# Editing a nanobody against a Chryseobacterium NTF2 family protein

The binder covered a largely hydrophobic surface on a nuclear transport factor 2 family protein from Chryseobacterium, formed by several strands, a neighbouring helix and nearby loops. All structures and outcomes here were computed, and none came from an assay.

Target sequence: MKNADTIMIKSVFADNAILQTITKSDVVKTEKLQNFLSSFSKLSKNDADEKIKFEAINIDGNLASVFTPYEFYYKGKFSHCGANSFQLVKQNNVWKIQYLIDTRRTNCNK

Starting binder, a nanobody (VHH): DVQLQASGGGSVQAGGSLRLSCVASQNTYSLLFVGWYRQVPGSQRERVALIFLGFIYYAGSVEGRFTISRDNAKNSIYLQMNNLKPEDSAVYYCRAITIEYYWGQGTQVTVSS

Structure prediction before any mutation:
Amino acid sequence: MKNADTIMIKSVFADNAILQTITKSDVVKTEKLQNFLSSFSKLSKNDADEKIKFEAINIDGNLASVFTPYEFYYKGKFSHCGANSFQLVKQNNVWKIQYLIDTRRTNCNK
Amino acid sequence: DVQLQASGGGSVQAGGSLRLSCVASQNTYSLLFVGWYRQVPGSQRERVALIFLGFIYYAGSVEGRFTISRDNAKNSIYLQMNNLKPEDSAVYYCRAITIEYYWGQGTQVTVSS
Repeated sequence: MKNADTIMIKSVFADNAILQTITKSDVVKTEKLQNFLSSFSKLSKNDADEKIKFEAINIDGNLASVFTPYEFYYKGKFSHCGANSFQLVKQNNVWKIQYLIDTRRTNCNK
Repeated sequence: DVQLQASGGGSVQAGGSLRLSCVASQNTYSLLFVGWYRQVPGSQRERVALIFLGFIYYAGSVEGRFTISRDNAKNSIYLQMNNLKPEDSAVYYCRAITIEYYWGQGTQVTVSS
């Protein structure tokens, strides 16, 4: 995920979108969109590099479910991996994130 | 059903530039994924650049040299290819993932040394 600015990133979320992360202790934490955008805005260009795979894509009209295993690199070094689970809606002919939940771990690929 | 037509291929010398265009039959923001793939005959297709929800992903081999963009008013997706190398020679396809099966016709890019 590179070279996107905060204004464009905010526009891809539905107004009432939900962002969550499954923590190490199996607790689901909800994050406010503004906190996510704030963390994103602190990244320098090319500091963050997310490698993703589109493992599952399901579309029914204005609904999509997209599952993306990922690896995250910070300043060229491996940081963590996991998967993103997107529930997307098409509103006014534009796809937006309605729900995003992810996992994060360091024991990856091995 | 989405129709995609790629164009702008051709022959250039190494170090040169080309701009590929892809016209979609509908607004590109209504497509979940839009992007560019390439294939050398006898090899698997390689994802070159992709737009997903405004996020842009490049293959490592083209990062810094290629730029994907889109023009919603023209239902078009572009690939600006700079500093081209012989290994960039391939048939380039634009793709949108709404229902699998759509690769459209490709456009040939040939880079000579």

Residues are numbered sequentially along each chain, not by an antibody scheme. Edits always refer to the binder, and each mutant was compared with the parent, the best design up to that point.

## CDR2 and the target's strands

F52H: predicted binding deteriorated sharply versus the parent. In CDR2, F52 had packed against the target's F54, V66, F86 and L88. Histidine is smaller and more polar, probably a poor partner for that greasy patch, though the mutant gave no reliable pose to inspect.

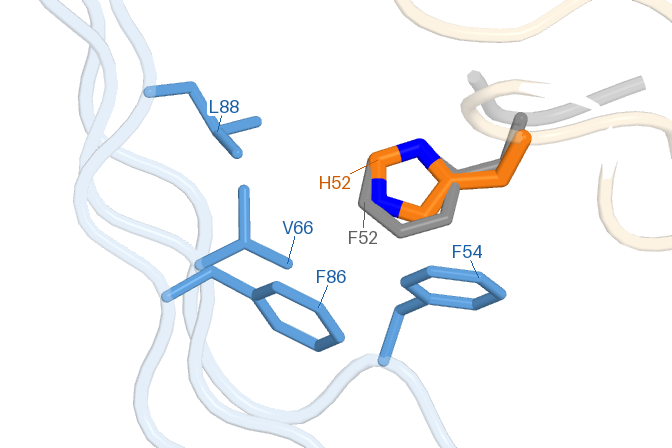
F52H beside target F54, V66, F86 and L88, with the old side chain gray, the new one orange and target residues blue. Each close-up shows one of several predicted models, with close polar atoms joined by dashes; the discussion ignores those that don't recur across predictions.

Under Y57R, the predicted affinity moved downward. This CDR2 tyrosine had rested on the target's M1 and I52. A long, positively charged side chain may suit those nonpolar neighbours badly, but the mutant could not be placed with confidence.

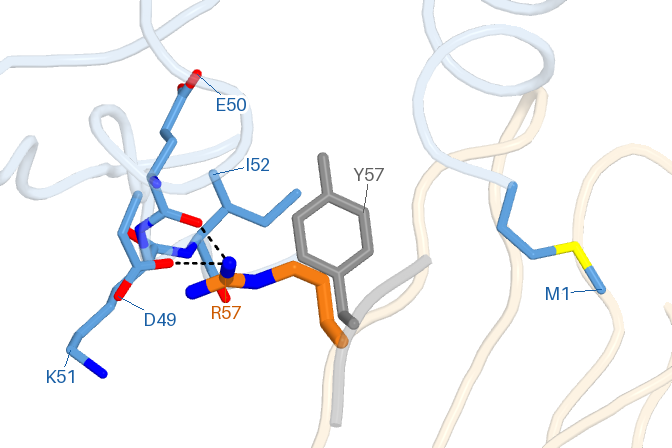
Y57R with target M1, D49, E50, K51 and I52.

L53N greatly weakened predicted affinity for the target. The CDR2 leucine had nestled among the target's F86, L88, W95 and I97. Again no trustworthy pose emerged. Burying an amide among such side chains would cost it its hydrogen bonds to water, a likely reason for the drop.

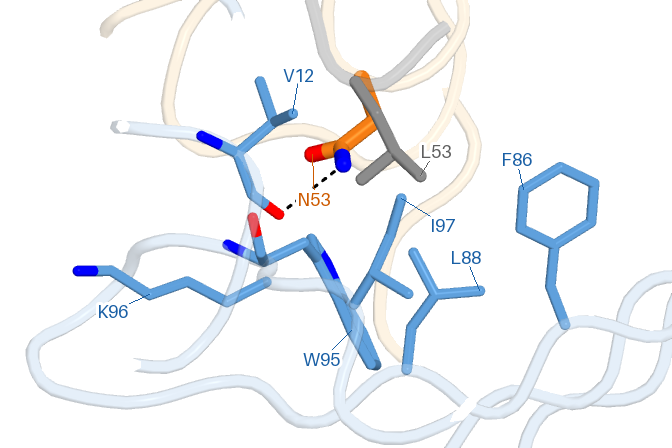
L53N among target V12, F86, L88, W95 and I97.

## Around the target's W95 and I59

The binder was next changed by Y29Q+G54A, and what followed was an enhancement of predicted binding. In CDR1, Y29 had only grazed the target's N93, V94 and W95, whereas Q29 packed on V94 and formed a backbone-to-backbone hydrogen bond with W95. In CDR2, G54 had hardly reached the target's M8 and V12, while alanine's methyl group settled against M8. Neighbouring contacts also rearranged. Neither edit was tested alone, so they shared the credit, and both passed into the new parent.

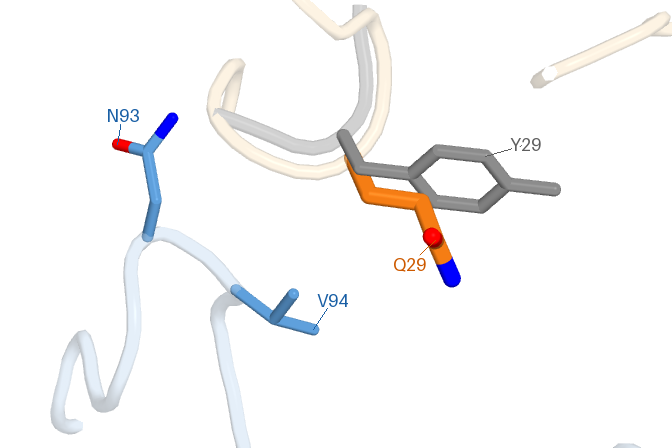
Y29Q near target N93 and V94.

With T98D in place, the binder outperformed the parent in predicted binding. The CDR3 threonine had merely brushed the target's I59. Aspartate made a salt bridge with the target's K90 and a hydrogen bond to W95, probably because a carboxylate complements both a lysine's charge and an indole NH. The pose shifted, adding hydrogen bonds from the binder's S30 and Y101, while its L32 left the target's I59 and L88. D98 was carried forward.

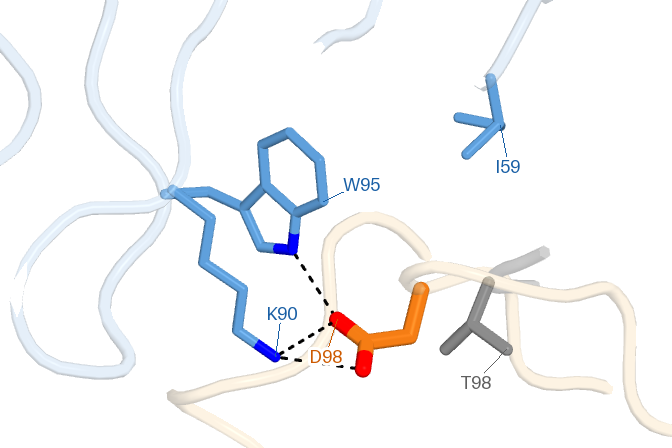
T98D with target I59, K90 and W95.

Y101F: predicted binding held steady versus the parent. The CDR3 tyrosine had hydrogen-bonded to the backbone of the target's I57 and packed on I59. Phenylalanine lacked that bond but packed on both isoleucines, apparently an even trade. Y101 stayed.

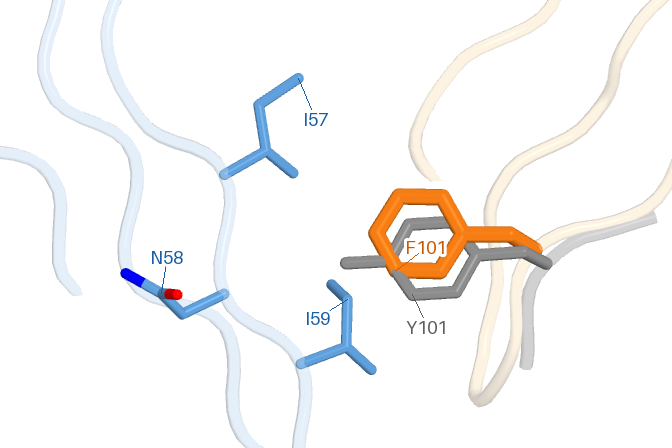
Y101F beside target I57, N58 and I59.

## Along CDR2 and into CDR3

Under L50I, the computed affinity did not appreciably move. Leucine and isoleucine at this CDR2 position both leaned on the target's F54, suggesting that the contact tolerated a change in branching. The parent kept L50.

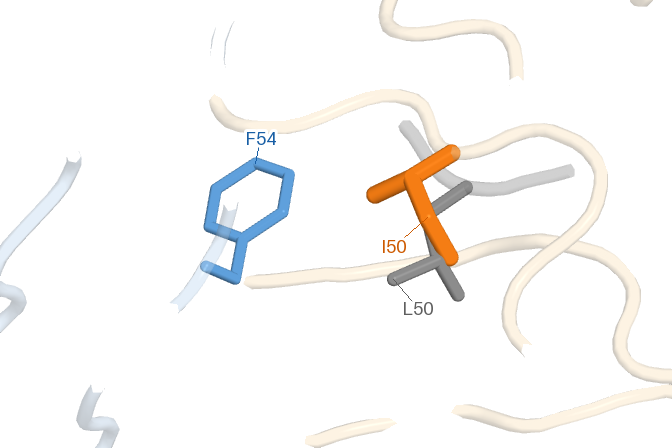
L50I against target F54.

L50F+D98H weakened predicted affinity for the target. F50 still packed on the target's F54, but H98 gave up aspartate's salt bridge to K90 and hydrogen bond to W95, only skimming I59 and K90. Those losses were the more visible explanation, although the paired edits left the larger ring at position 50 as another possible cause.

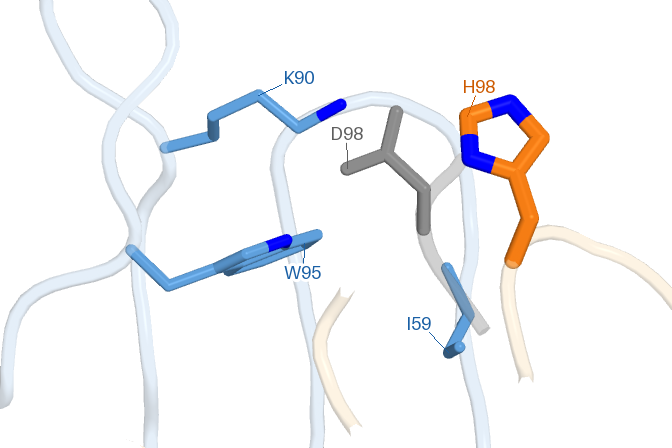
D98H near target I59, K90 and W95.

The edit F55W was followed by an enhancement of predicted binding. In the parent, this CDR2 phenylalanine had packed only on the target's I52. Tryptophan kept that contact, spread onto the target's M1, F86 and I97, and hydrogen-bonded to its E50. The indole seemed to suit a hydrophobic hollow with a polar rim, offering a broad face and an NH donor. This mutant became the parent.

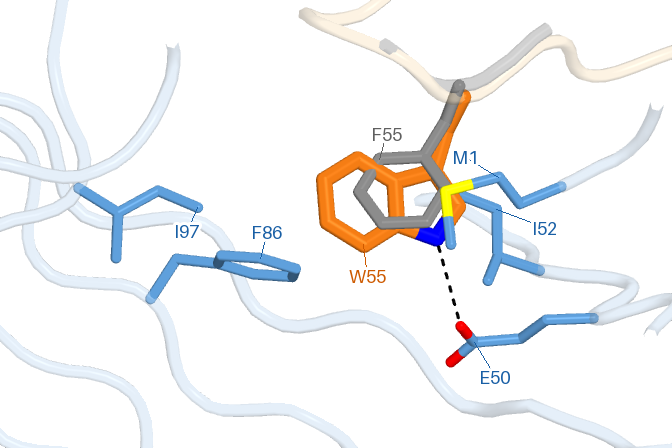
F55W with target M1, E50, I52, F86 and I97.

## CDR1 and CDR3 near the target's W95

With L32Y in place, the binder fell far short of the parent in predicted binding. The CDR1 leucine had packed on the target's W95. Tyrosine instead lay against M8, I9 and V12 on the target's helix, in a shifted pose. The binder's S30 lost its hydrogen bond to the target's K90, and its F33 left the target's F54 and I57. The ring was probably too bulky for the original site.

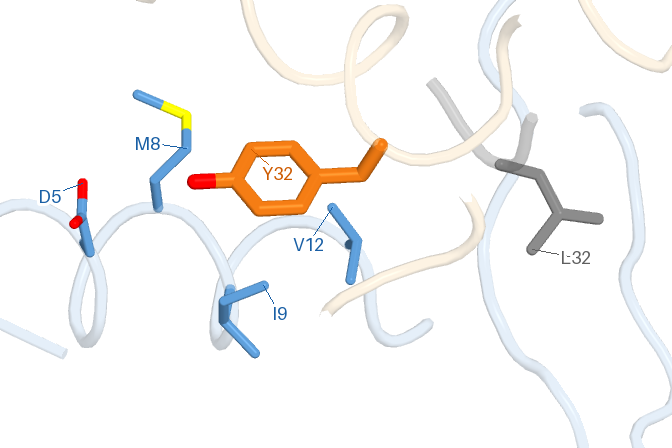
L32Y near target D5, M8, I9 and V12, with the old binder laid onto the new pose.

D98Y: predicted binding deteriorated versus the parent. Tyrosine packed on the target's I59 in place of aspartate's bonds to K90 and W95. The pose shifted, and the binder's S30 also lost its bond to K90. Extra hydrophobic contact apparently could not repay the polar losses.

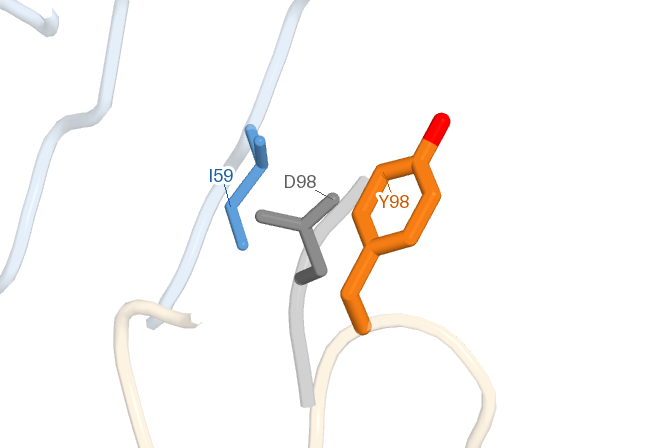
D98Y beside target I59, with the old binder laid onto the new pose.

Under D98G, the predicted affinity also moved downward. Glycine made neither of aspartate's side-chain bonds and scarcely reached the target's I59, while nearby CDR3 contacts fell away. Since both a large and a minimal replacement did worse, the carboxylate itself seemed to matter. D98 remained.

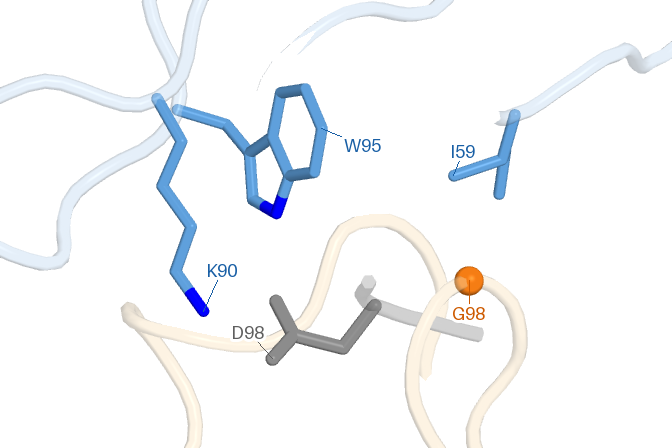
D98G with target I59, K90 and W95.

## The loops around the target's F54 and I57

F33Q+Y57N+I97F improved predicted affinity for the target. In CDR1, F33 had packed on the target's F54, I57 and V66, whereas Q33 only grazed F54 and I57. In CDR2, Y57 had by now been resting on the target's K53 and F54, and N57 instead hydrogen-bonded to the backbone of its I52. In CDR3, F97 covered the target's I57 and I59, as isoleucine had.

Elsewhere, the binder's Q29 regained its contacts with the target's V94 and W95, while its R47 and Y101 lost hydrogen bonds. A short neutral amide may fit position 57 where arginine did not, but no single edit could be credited. All three entered the new parent.

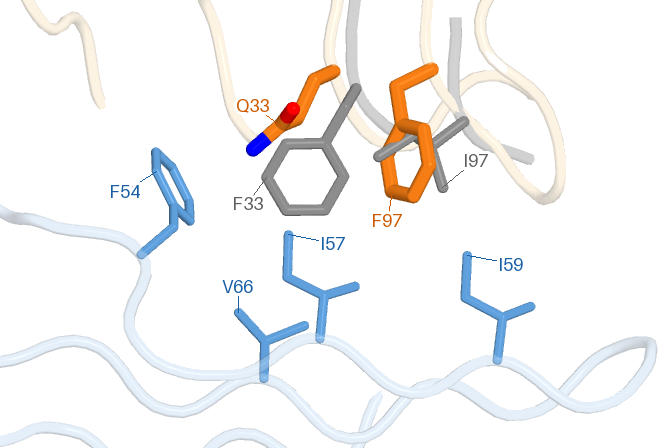
F33Q and I97F with target F54, I57, I59 and V66.

## The fringe of the interface

The binder was then changed by E100H, with no net effect on predicted binding. Neither residue at this CDR3 position made a lasting contact with the target, which probably explained why removing the charge mattered so little. E100 was retained.

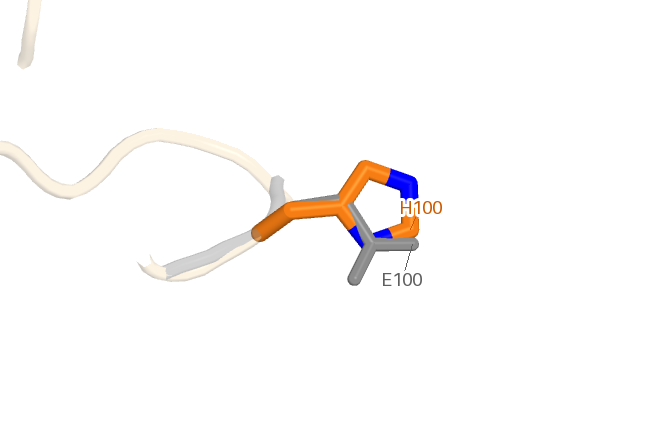
E100H, with no target residue close enough to be drawn.

With V34I in place, the binder matched the parent in predicted binding. Neither side chain at this CDR1 position consistently touched the target, and small changes in packing elsewhere seemed to balance out. V34 stayed.

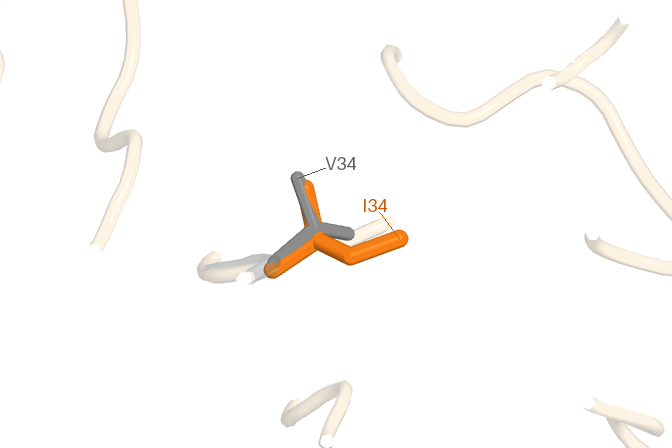
V34I, with no target residue near enough to show.

## CDR2 between the strands and the helix

F52G: predicted binding deteriorated versus the parent. Without the ring, position 52 lost its hold on the target's F54, V66, F86 and L88. The pose shifted, and the binder's L50 and L53 lost packing too. As with histidine, the result suggested that this patch needed a large nonpolar partner.

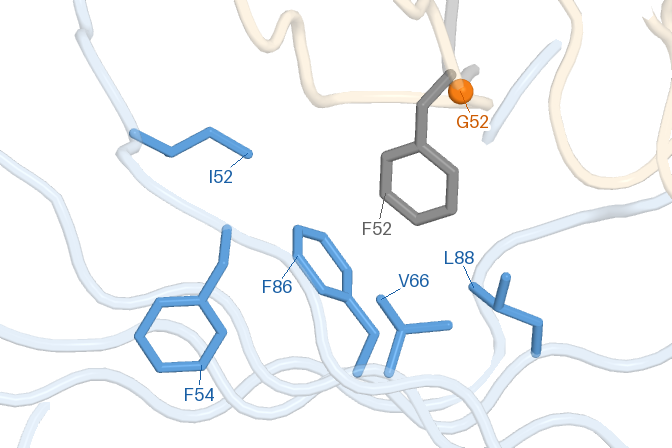
F52G with target I52, F54, V66, F86 and L88.

Under L32M+F52I+L53V, the predicted affinity moved steeply downward. M32 kept leucine's contacts with the target's I59 and W95 and added I57 and L88. However, I52 reached only the target's F54, and V53 barely met L88 and W95, where leucine had also packed on V12, F86 and I97. The binder's W55 lost its hydrogen bond to the target's E50 as well. The smaller CDR2 side chains probably underfilled the site despite being hydrophobic, though the edits were not tested separately.

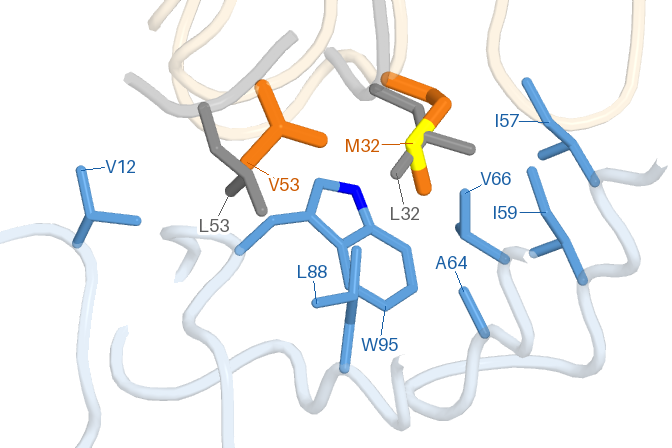
L32M and L53V with target V12, I57, I59, A64, V66, L88 and W95.

A54I left predicted affinity for the target essentially as it was. The CDR2 alanine had been touching the target's V12, and isoleucine extended along the helix to M8 and I9. The binder's L53 lost contact with the target's F86, perhaps offsetting that gain. A54 was kept.

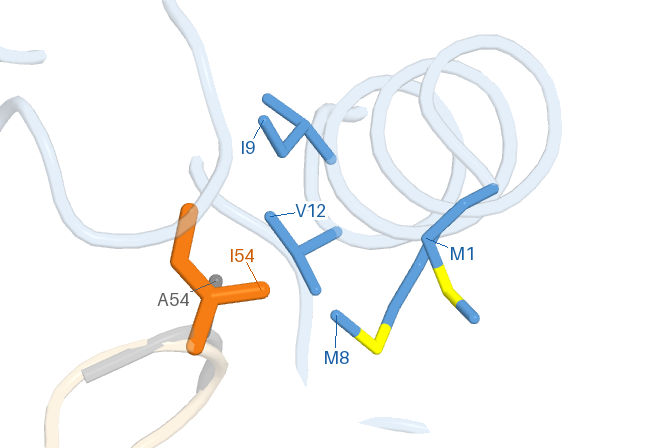
A54I beside target M1, M8, I9 and V12.

## What this target wants from a binder

The best design carried Y29Q+F33Q+G54A+F55W+Y57N+I97F+T98D. It was predicted to bind far better than the starting nanobody, and its interface was modelled with confidence.

Final binder: DVQLQASGGGSVQAGGSLRLSCVASQNTQSLLQVGWYRQVPGSQRERVALIFLAWINYAGSVEGRFTISRDNAKNSIYLQMNNLKPEDSAVYYCRAFDIEYYWGQGTQVTVSS

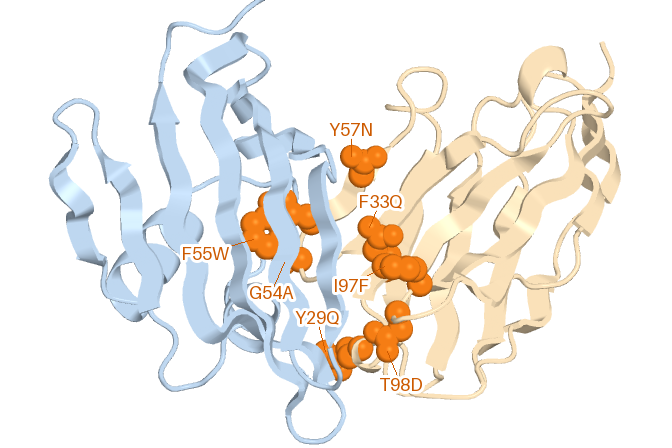
The whole final complex, with the target pale blue, the binder pale orange and side chains that differ from the start as orange spheres.

The predictions favored a well-filled hydrophobic centre supplied by CDR2. That meant phenylalanine at binder position 52, against the target's F54, V66, F86 and L88, and leucine at 53, reaching the target's V12, F86, L88, W95 and I97. Tryptophan at 55 combined broad packing with a hydrogen bond to the target's E50. In CDR3, position 98 did best with aspartate, paired with the target's K90 and W95, while in CDR1 leucine at 32 fitted against the target's I59 and W95.

The binder's Q29, Q33, A54, N57 and F97 were favored only in combination, so their individual worth remained uncertain. Conservative changes at binder positions 34, 50 and 101 made little predicted difference, as did histidine at 100 and isoleucine at 54.

The predictions argued against polar or smaller side chains at binder positions 52 and 53, a bulky tyrosine at 32, arginine at 57, and giving up the carboxylate at 98.